# Tuning a minibinder against a WbuC cupin domain

The target is the cupin fold metalloprotein WbuC, a cupin domain-containing protein from Bacteroidales.

Target sequence: MLLDNEFINSLLDRAKESPRLRQHYDLRNSAADTSQRMLNALLPGTEVAIHRHEETAETVVCLMGKLEEVIYEEVEEGNGQPTFREVSRQLLSPAEGKYGMQIPAGVWHTVHVIEPSVIFEAKDGAYKG

Starting binder sequence: QEEKEKRYKMVVSKIKKYKKGGKTYYYARVPIVRGGKKRASIFLSSPSKDEVKSLISALREQVDSGEFYDIL

Nothing here rests on a binding measurement; every structure and outcome is predicted.

## The edge strand and its neighbours

Trial 1 builds the R29V/Y69R variant from the starting design, the initial baseline. It is predicted to bind about as strongly, so the baseline stays. Binder R29 gives up a salt bridge to target E74. Arginine at binder position 69 still lies against target R28, now pairing like charges, and trades target Q36 for M38. Both changes look costly, so the contacts do not explain the tie.

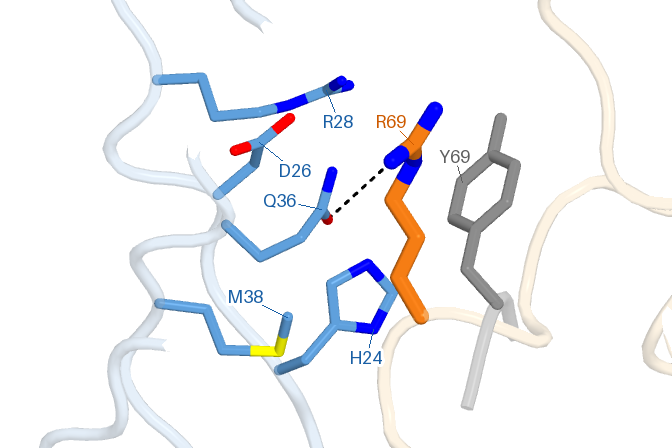
Y69R near target R28, Q36 and M38, with the old binder overlaid on the new pose, the old side chain gray, the new one orange and target residues blue. Here and below, any dashes link polar atoms that lie close in one sampled model; the description keeps to bonds found in a majority of the models.

Following S41D, I42S and F43V in trial 2, predicted binding is far worse. This binder strand keeps its backbone hydrogen bonds to target I50 and R52. D41 gains a salt bridge to target R52, but replaces serine's hydrogen bond to target E54 with two neighbouring negative charges. The smaller S42 and V43 lose packing against target H51 and I50, respectively. Repulsion and lost packing may both contribute.

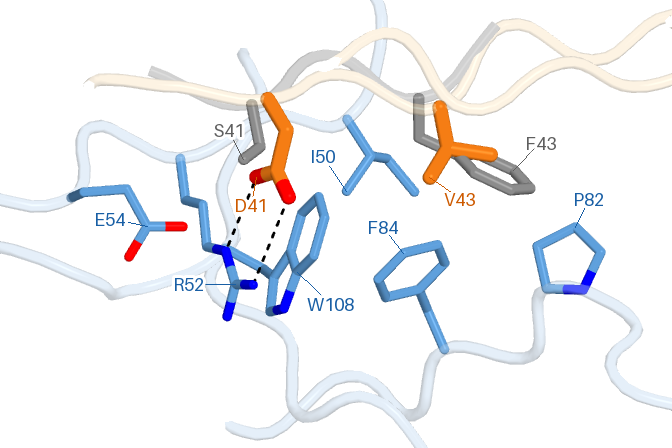
F43V and S41D with target I50, R52, E54 and F84.

Trial 3 puts R39V and A40M in the binder, which strengthens predicted binding. V39 loses a salt bridge to target E55 but keeps the backbone hydrogen bond to target E54. Where alanine hardly reached the target, methionine's long, flexible side chain settles against target H51 and H53. That packing is a plausible source of the gain, though neither mutation is tested alone. Both enter the baseline.

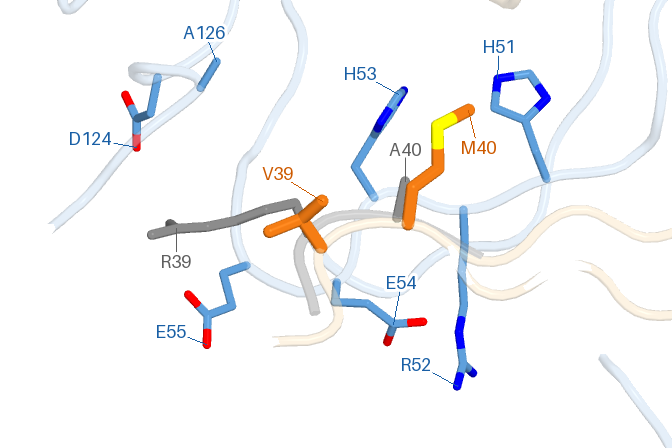
R39V and A40M with target H51, H53, E54 and E55.

## The C-terminal tail and the strand's packing

Trial 4 makes the V39N/D70Y/L72I variant, which is modelled as neither stronger nor weaker, and is not kept. N39 preserves the backbone bond to target E54. Y70 loses salt bridges to target R20 and R22, while I72 gives up leucine's packing against target N40, L42, V111 and I119. Binder Y69 gains a hydrogen bond to target D26, but it is unclear why so much loss is tolerated.

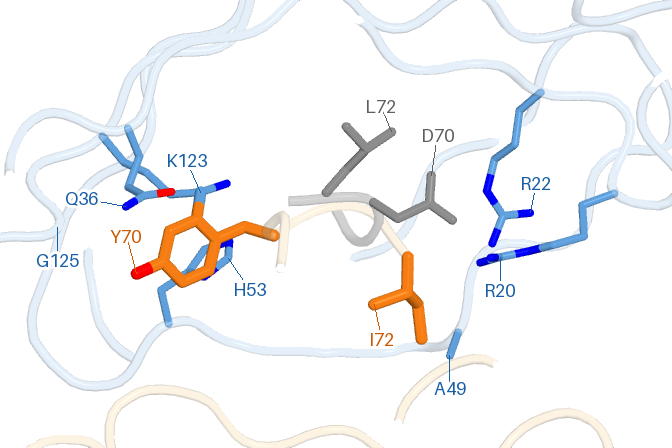
L72I and D70Y near target R20, R22 and H53, with the old binder overlaid on the new pose.

With F43L and Y69W in trial 5, the target is expected to be bound less well than by the baseline. Binder L43 retains phenylalanine's contacts with target I50, P82 and F84. Binder W69 still rests against target H24 and M38 and adds D26, but loses both packing and a hydrogen bond with target R28. That makes position 69 the likelier cause, without clearing the leucine.

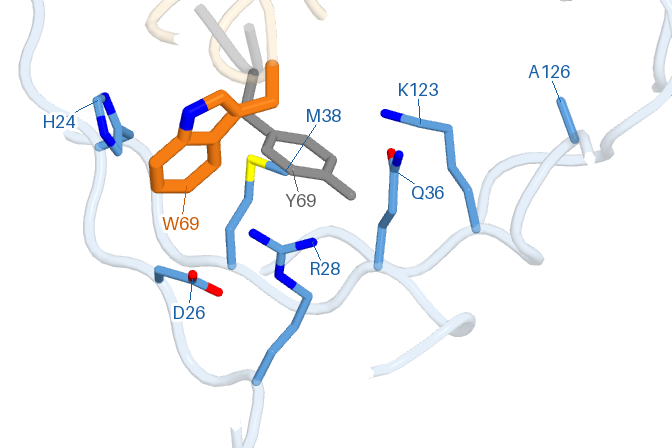
Y69W with target H24, D26, R28 and M38.

Trial 6 introduces R29K, V39Y, M40Y and L55E, weakening computed binding. Binder K29 keeps the salt bridge to target E74, and Y39 adds contact with target A126. Binder Y40 reaches target H53 but no longer H51, suggesting that a rigid ring fits less well than methionine. Binder position 55 makes no lasting target contact, although a charge there could disturb its own helix.

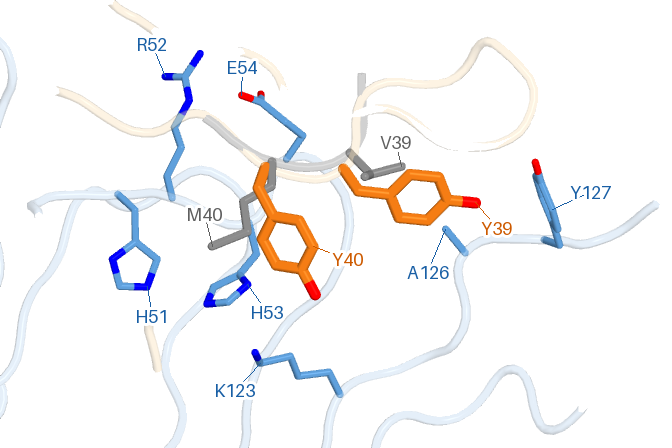
M40Y and V39Y with target H51, H53, E54 and A126.

The K6R/F43Y variant of trial 7 is predicted to match the baseline, which stays. Neither residue at binder position 6 holds on to the target. Y43 keeps the backbone bond to target I50 and the contact with F84, while its packing moves from target P82 to I50. This largely hydrophobic patch seems to accept either ring.

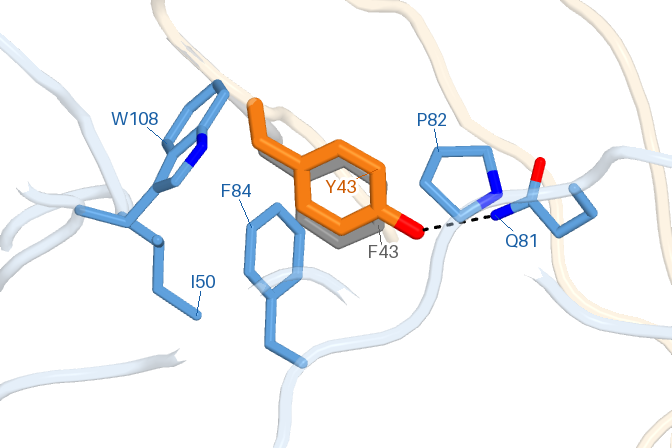
F43Y with target I50, Q81, P82 and F84.

After E5D and L72E in trial 8, modelled binding is about the same, and neither is kept. The binder shifts, and its D5 forms a salt bridge with target R28. Binder E72 loses leucine's hydrophobic packing but pairs with target R22 and retains backbone hydrogen bonds to target H51 and H109. The new charge pairs may offset the lost packing.

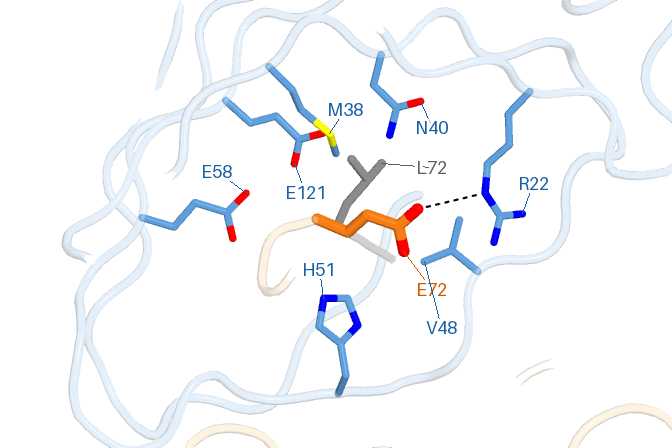
L72E with target R22, N40, H51 and E121.

Trial 9 combines K6R, R34K, F43Y and E67K, leaving predicted binding, and the baseline, as they are. Binder K34 loses contact with target A126 and sits near the like charge of target R28. Binder Y43 again exchanges target P82 for I50, and positions 6 and 67 make no steady contact. The arginine at 34 appears dispensable.

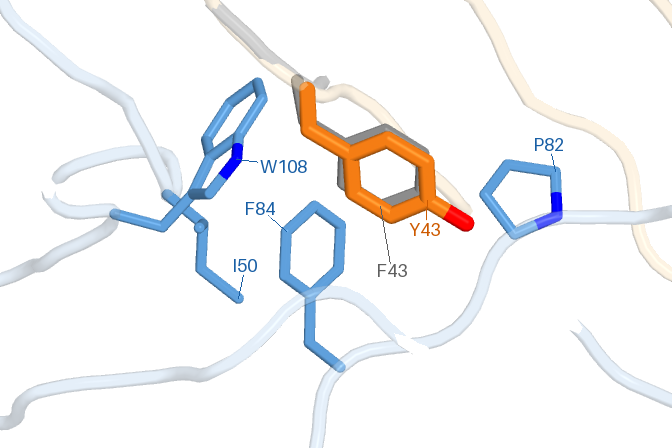
F43Y with target I50, P82, F84 and W108.

Trial 10 builds the Y18V/S41Y/E67Y/D70Q variant, predicted to be the weaker binder. Its Y41 spreads over target R52, E54 and W108 but loses serine's hydrogen bond to E54, and binder K38 also loses contact with that glutamate. V18 lets go of target P82, Q70 forfeits the salt bridges to target R20 and R22, and Y67 adds packing against target H24. With several losses, no single mutation can be blamed.

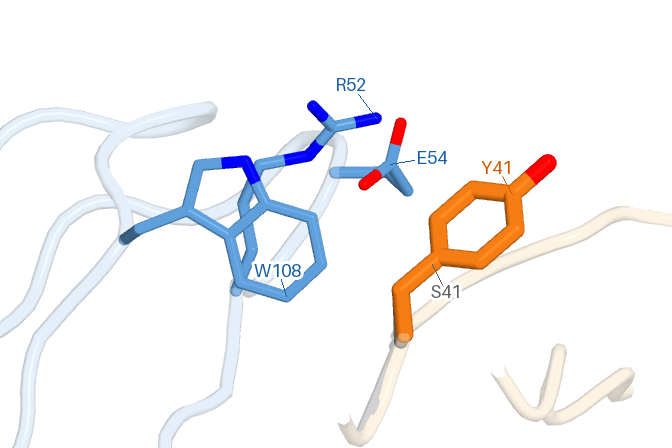
S41Y with target R52, E54 and W108.

Following M40Y, D70E and L72H in trial 11, the target is expected to be bound worse. Binder Y40 again misses target H51, and E70 pairs with target K123 instead of R20 and R22. Binder H72 exchanges much of leucine's packing for hydrogen bonds to target E58, E69 and E121. M40Y now appears in two unfavorable combinations, which is suggestive but does not isolate it.

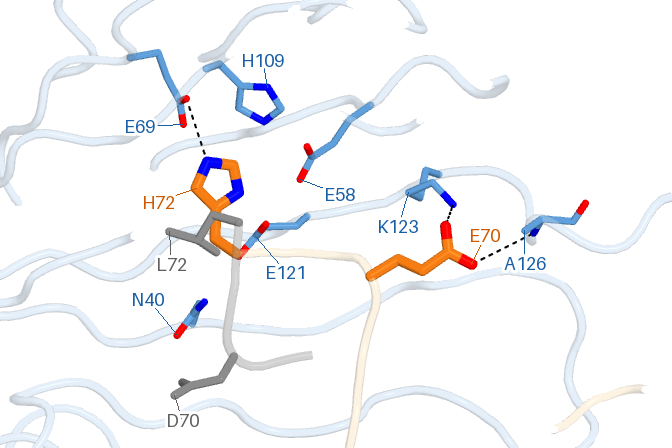
L72H and D70E with target E58, E69, E121 and K123.

## The N-terminal loop and the surface around target E54

Trial 12 places Y8L, Y27W, R34Q and K38N in the binder, with little effect on computed binding, so none is carried forward. W27 adds target Q81 to its contact with P82, Q34 only grazes the target, and L8 has no steady partner. N38 stays against target E54 while removing a positive charge near target R52. These small changes may cancel or simply matter little.

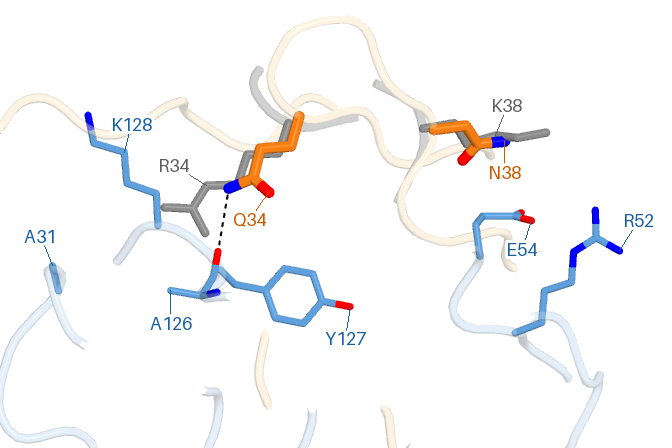
R34Q and K38N with target R52, E54, A126 and Y127.

The E5W/K38H variant in trial 13 is predicted to be neither stronger nor weaker, and the baseline holds. Binder W5 finds target Y127, where glutamate had no stable contact, and binder H38 adds a hydrogen bond to target E54. Extra contacts do not guarantee a gain, perhaps because fixing a mobile loop or displacing water has its own cost.

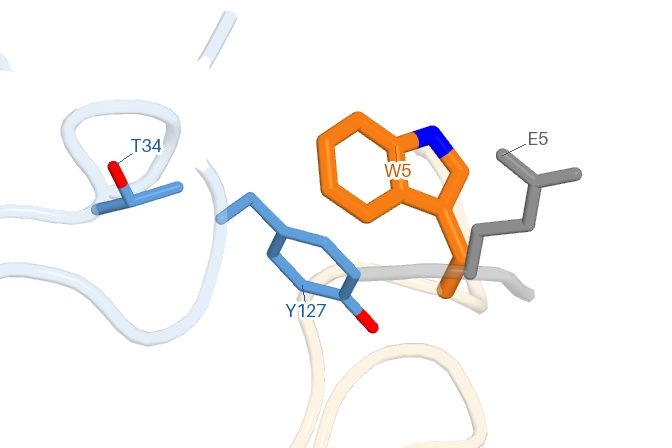
E5W with target T34 and Y127.

With E5K, Y8L, S41F and Y69F in trial 14, modelled binding falls below the baseline. Binder positions 5 and 8 remain disengaged. F41, like tyrosine before it, loses the hydrogen bond to target E54, and binder K38 again loses its packing there. F69, lacking the hydroxyl, loses the hydrogen bond to target R28 and all steady packing. Both sites plausibly benefit from a well-placed polar group.

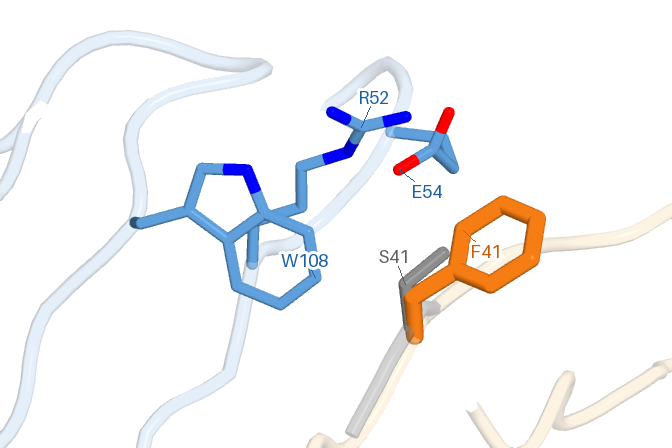
S41F with target R52, E54 and W108.

## The tail pocket, flanking charges and aromatic patch

Trial 15 brings K37R, E51R, D70N and I71D into the binder, strengthening predicted binding. R37 gains a salt bridge to target E55, and R51 turns a like-charge approach to target E47 into another. In the tail, N70 trades the salt bridges to target R20 and R22 for hydrogen bonds to H53 and, through its backbone, K123.

Where isoleucine made only glancing contact, binder D71 rests against target M38 and hydrogen-bonds to target N40, despite the nearby negative charge of E121. Better charge matching on the flanks and a reseated tail are both reasonable explanations. All four mutations join the baseline.

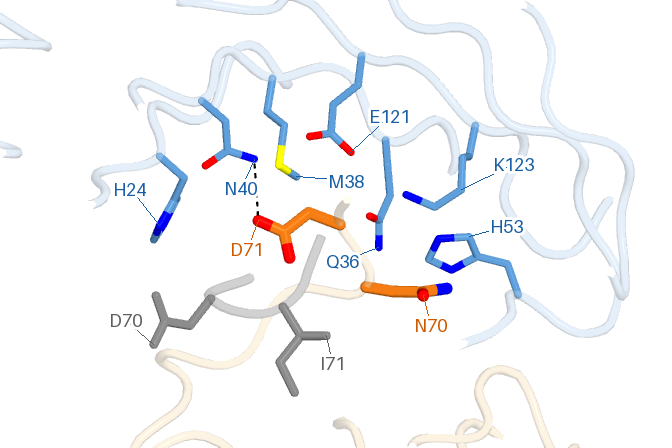
I71D and D70N near target M38, N40, H53 and K123, with the old binder overlaid on the new pose.

Trial 16 builds Y18F/F43Y on this new baseline; predicted binding is about equal, so neither is kept. Binder F18 touches target Q81 as tyrosine did, suggesting the hydroxyl is unnecessary. Binder Y43 keeps target I50 and F84 but loses P82.

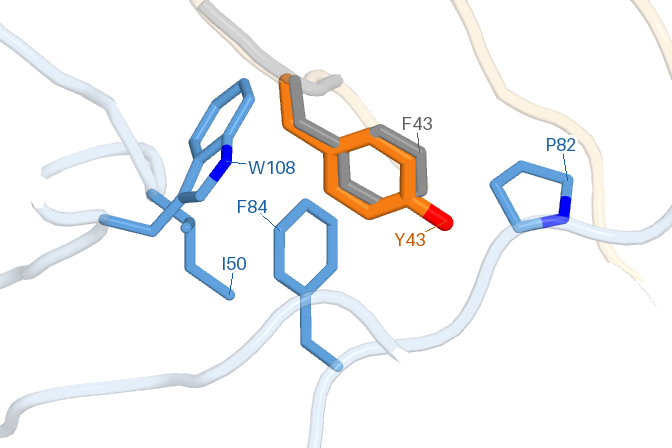
F43Y beside target I50, P82 and F84.

After Y27L and L72K in trial 17, the target is expected to be bound less tightly. Binder L27 largely loses the ring's contact with target P82. K72 forms salt bridges to target E58 and E121, but loses packing against target N40 and L42 and backbone bonds to H51 and H109. Binder Y69 and D71 also lose their hydrogen bonds to target H24 and N40. The new charge pairs may come at the expense of the whole tail's fit.

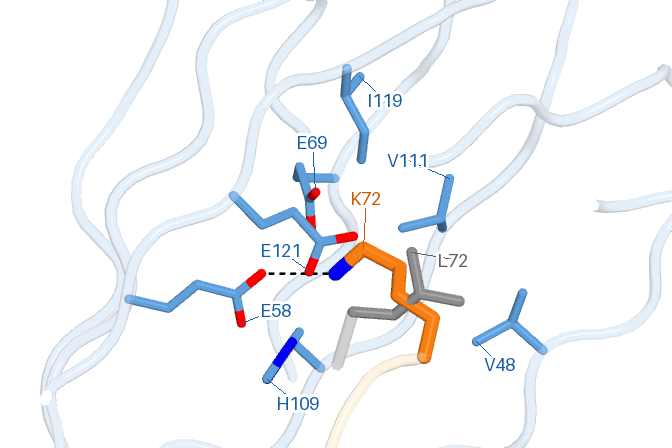
L72K with target V48, E58, V111 and E121.

Trial 18 puts E5Y and F43Y in the binder, leaving computed binding about level and the baseline in place. Y5, like the glutamate it replaces, finds no steady partner. Y43 again holds target I50 and F84 without P82, consistent with a near-neutral exchange.

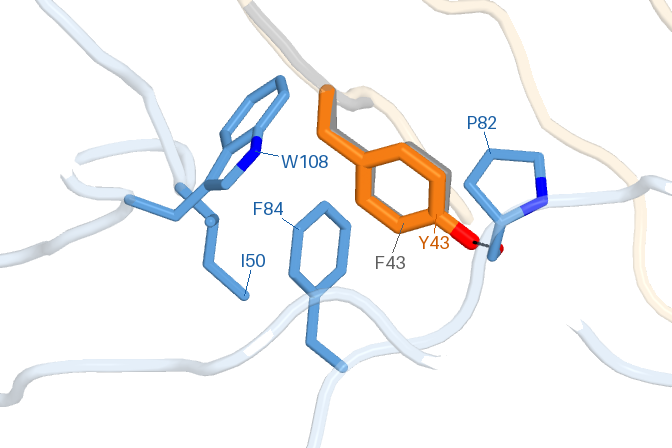
F43Y among target I50, P82, F84 and W108.

Trial 19 makes the K6L/F43Y/Y69R variant, predicted to be the stronger binder, and all three mutations are kept. L6 has no steady target contact, and Y43 behaves as before. R69 preserves tyrosine's packing and hydrogen bond with target H24 but approaches the like charge of target R28, while binder M40 loses contact with target H53. These contacts do not explain the gain, and both F43Y and Y69R have appeared in earlier ties.

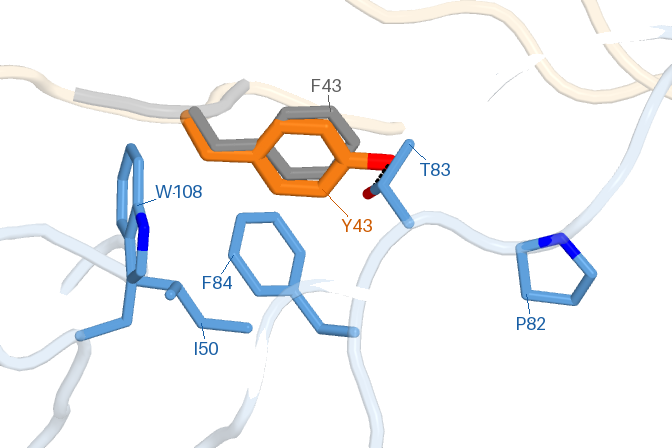
F43Y with target I50, P82, T83 and F84.

## The whole interface

The trial 19 design is the best overall and is predicted to bind far better than the start, with a confidently modelled interface. It carries K6L, K37R, R39V, A40M, F43Y, E51R, Y69R, D70N and I71D.

Final binder sequence: QEEKELRYKMVVSKIKKYKKGGKTYYYARVPIVRGGRKVMSIYLSSPSKDRVKSLISALREQVDSGEFRNDL

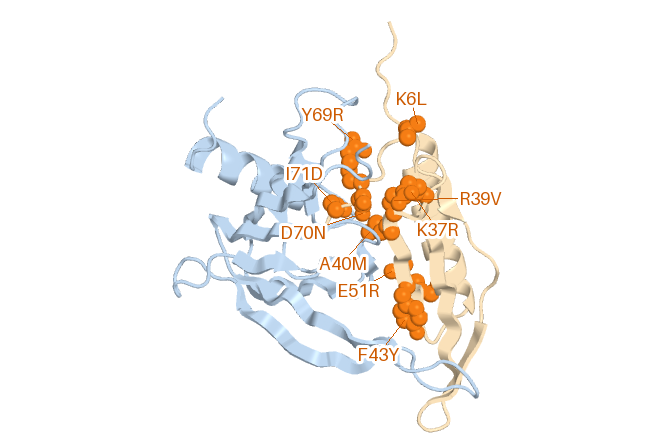
The final complex, with the target pale blue, the binder pale orange and side chains that differ from the start as orange spheres.

Because every trial combines mutations, preferences at single positions are inferences. The predictions favor a binder strand whose positions 39, 41 and 43 pair through the backbone with target E54, R52 and I50. Along it, they favor methionine at 40 against target H51, a small serine at 41 bonding to target E54, and phenylalanine or tyrosine at 43 against target F84. On the flanks, arginines at binder positions 37 and 51 complement target E55 and E47.

In the binder's tail, the predictions favor tyrosine or arginine at 69, hydrogen-bonding to target H24, followed by asparagine and aspartate at 70 and 71, bonding to target H53 and N40. Leucine suits 72, although variants with isoleucine or glutamate there tie with an earlier baseline.

The binder changes to avoid are those that accompany weaker predicted binding: above all an aromatic or aspartate at 41 and tyrosine at 40, and more tentatively smaller side chains at 42 and 43, phenylalanine or tryptophan at 69, and histidine or lysine at 72.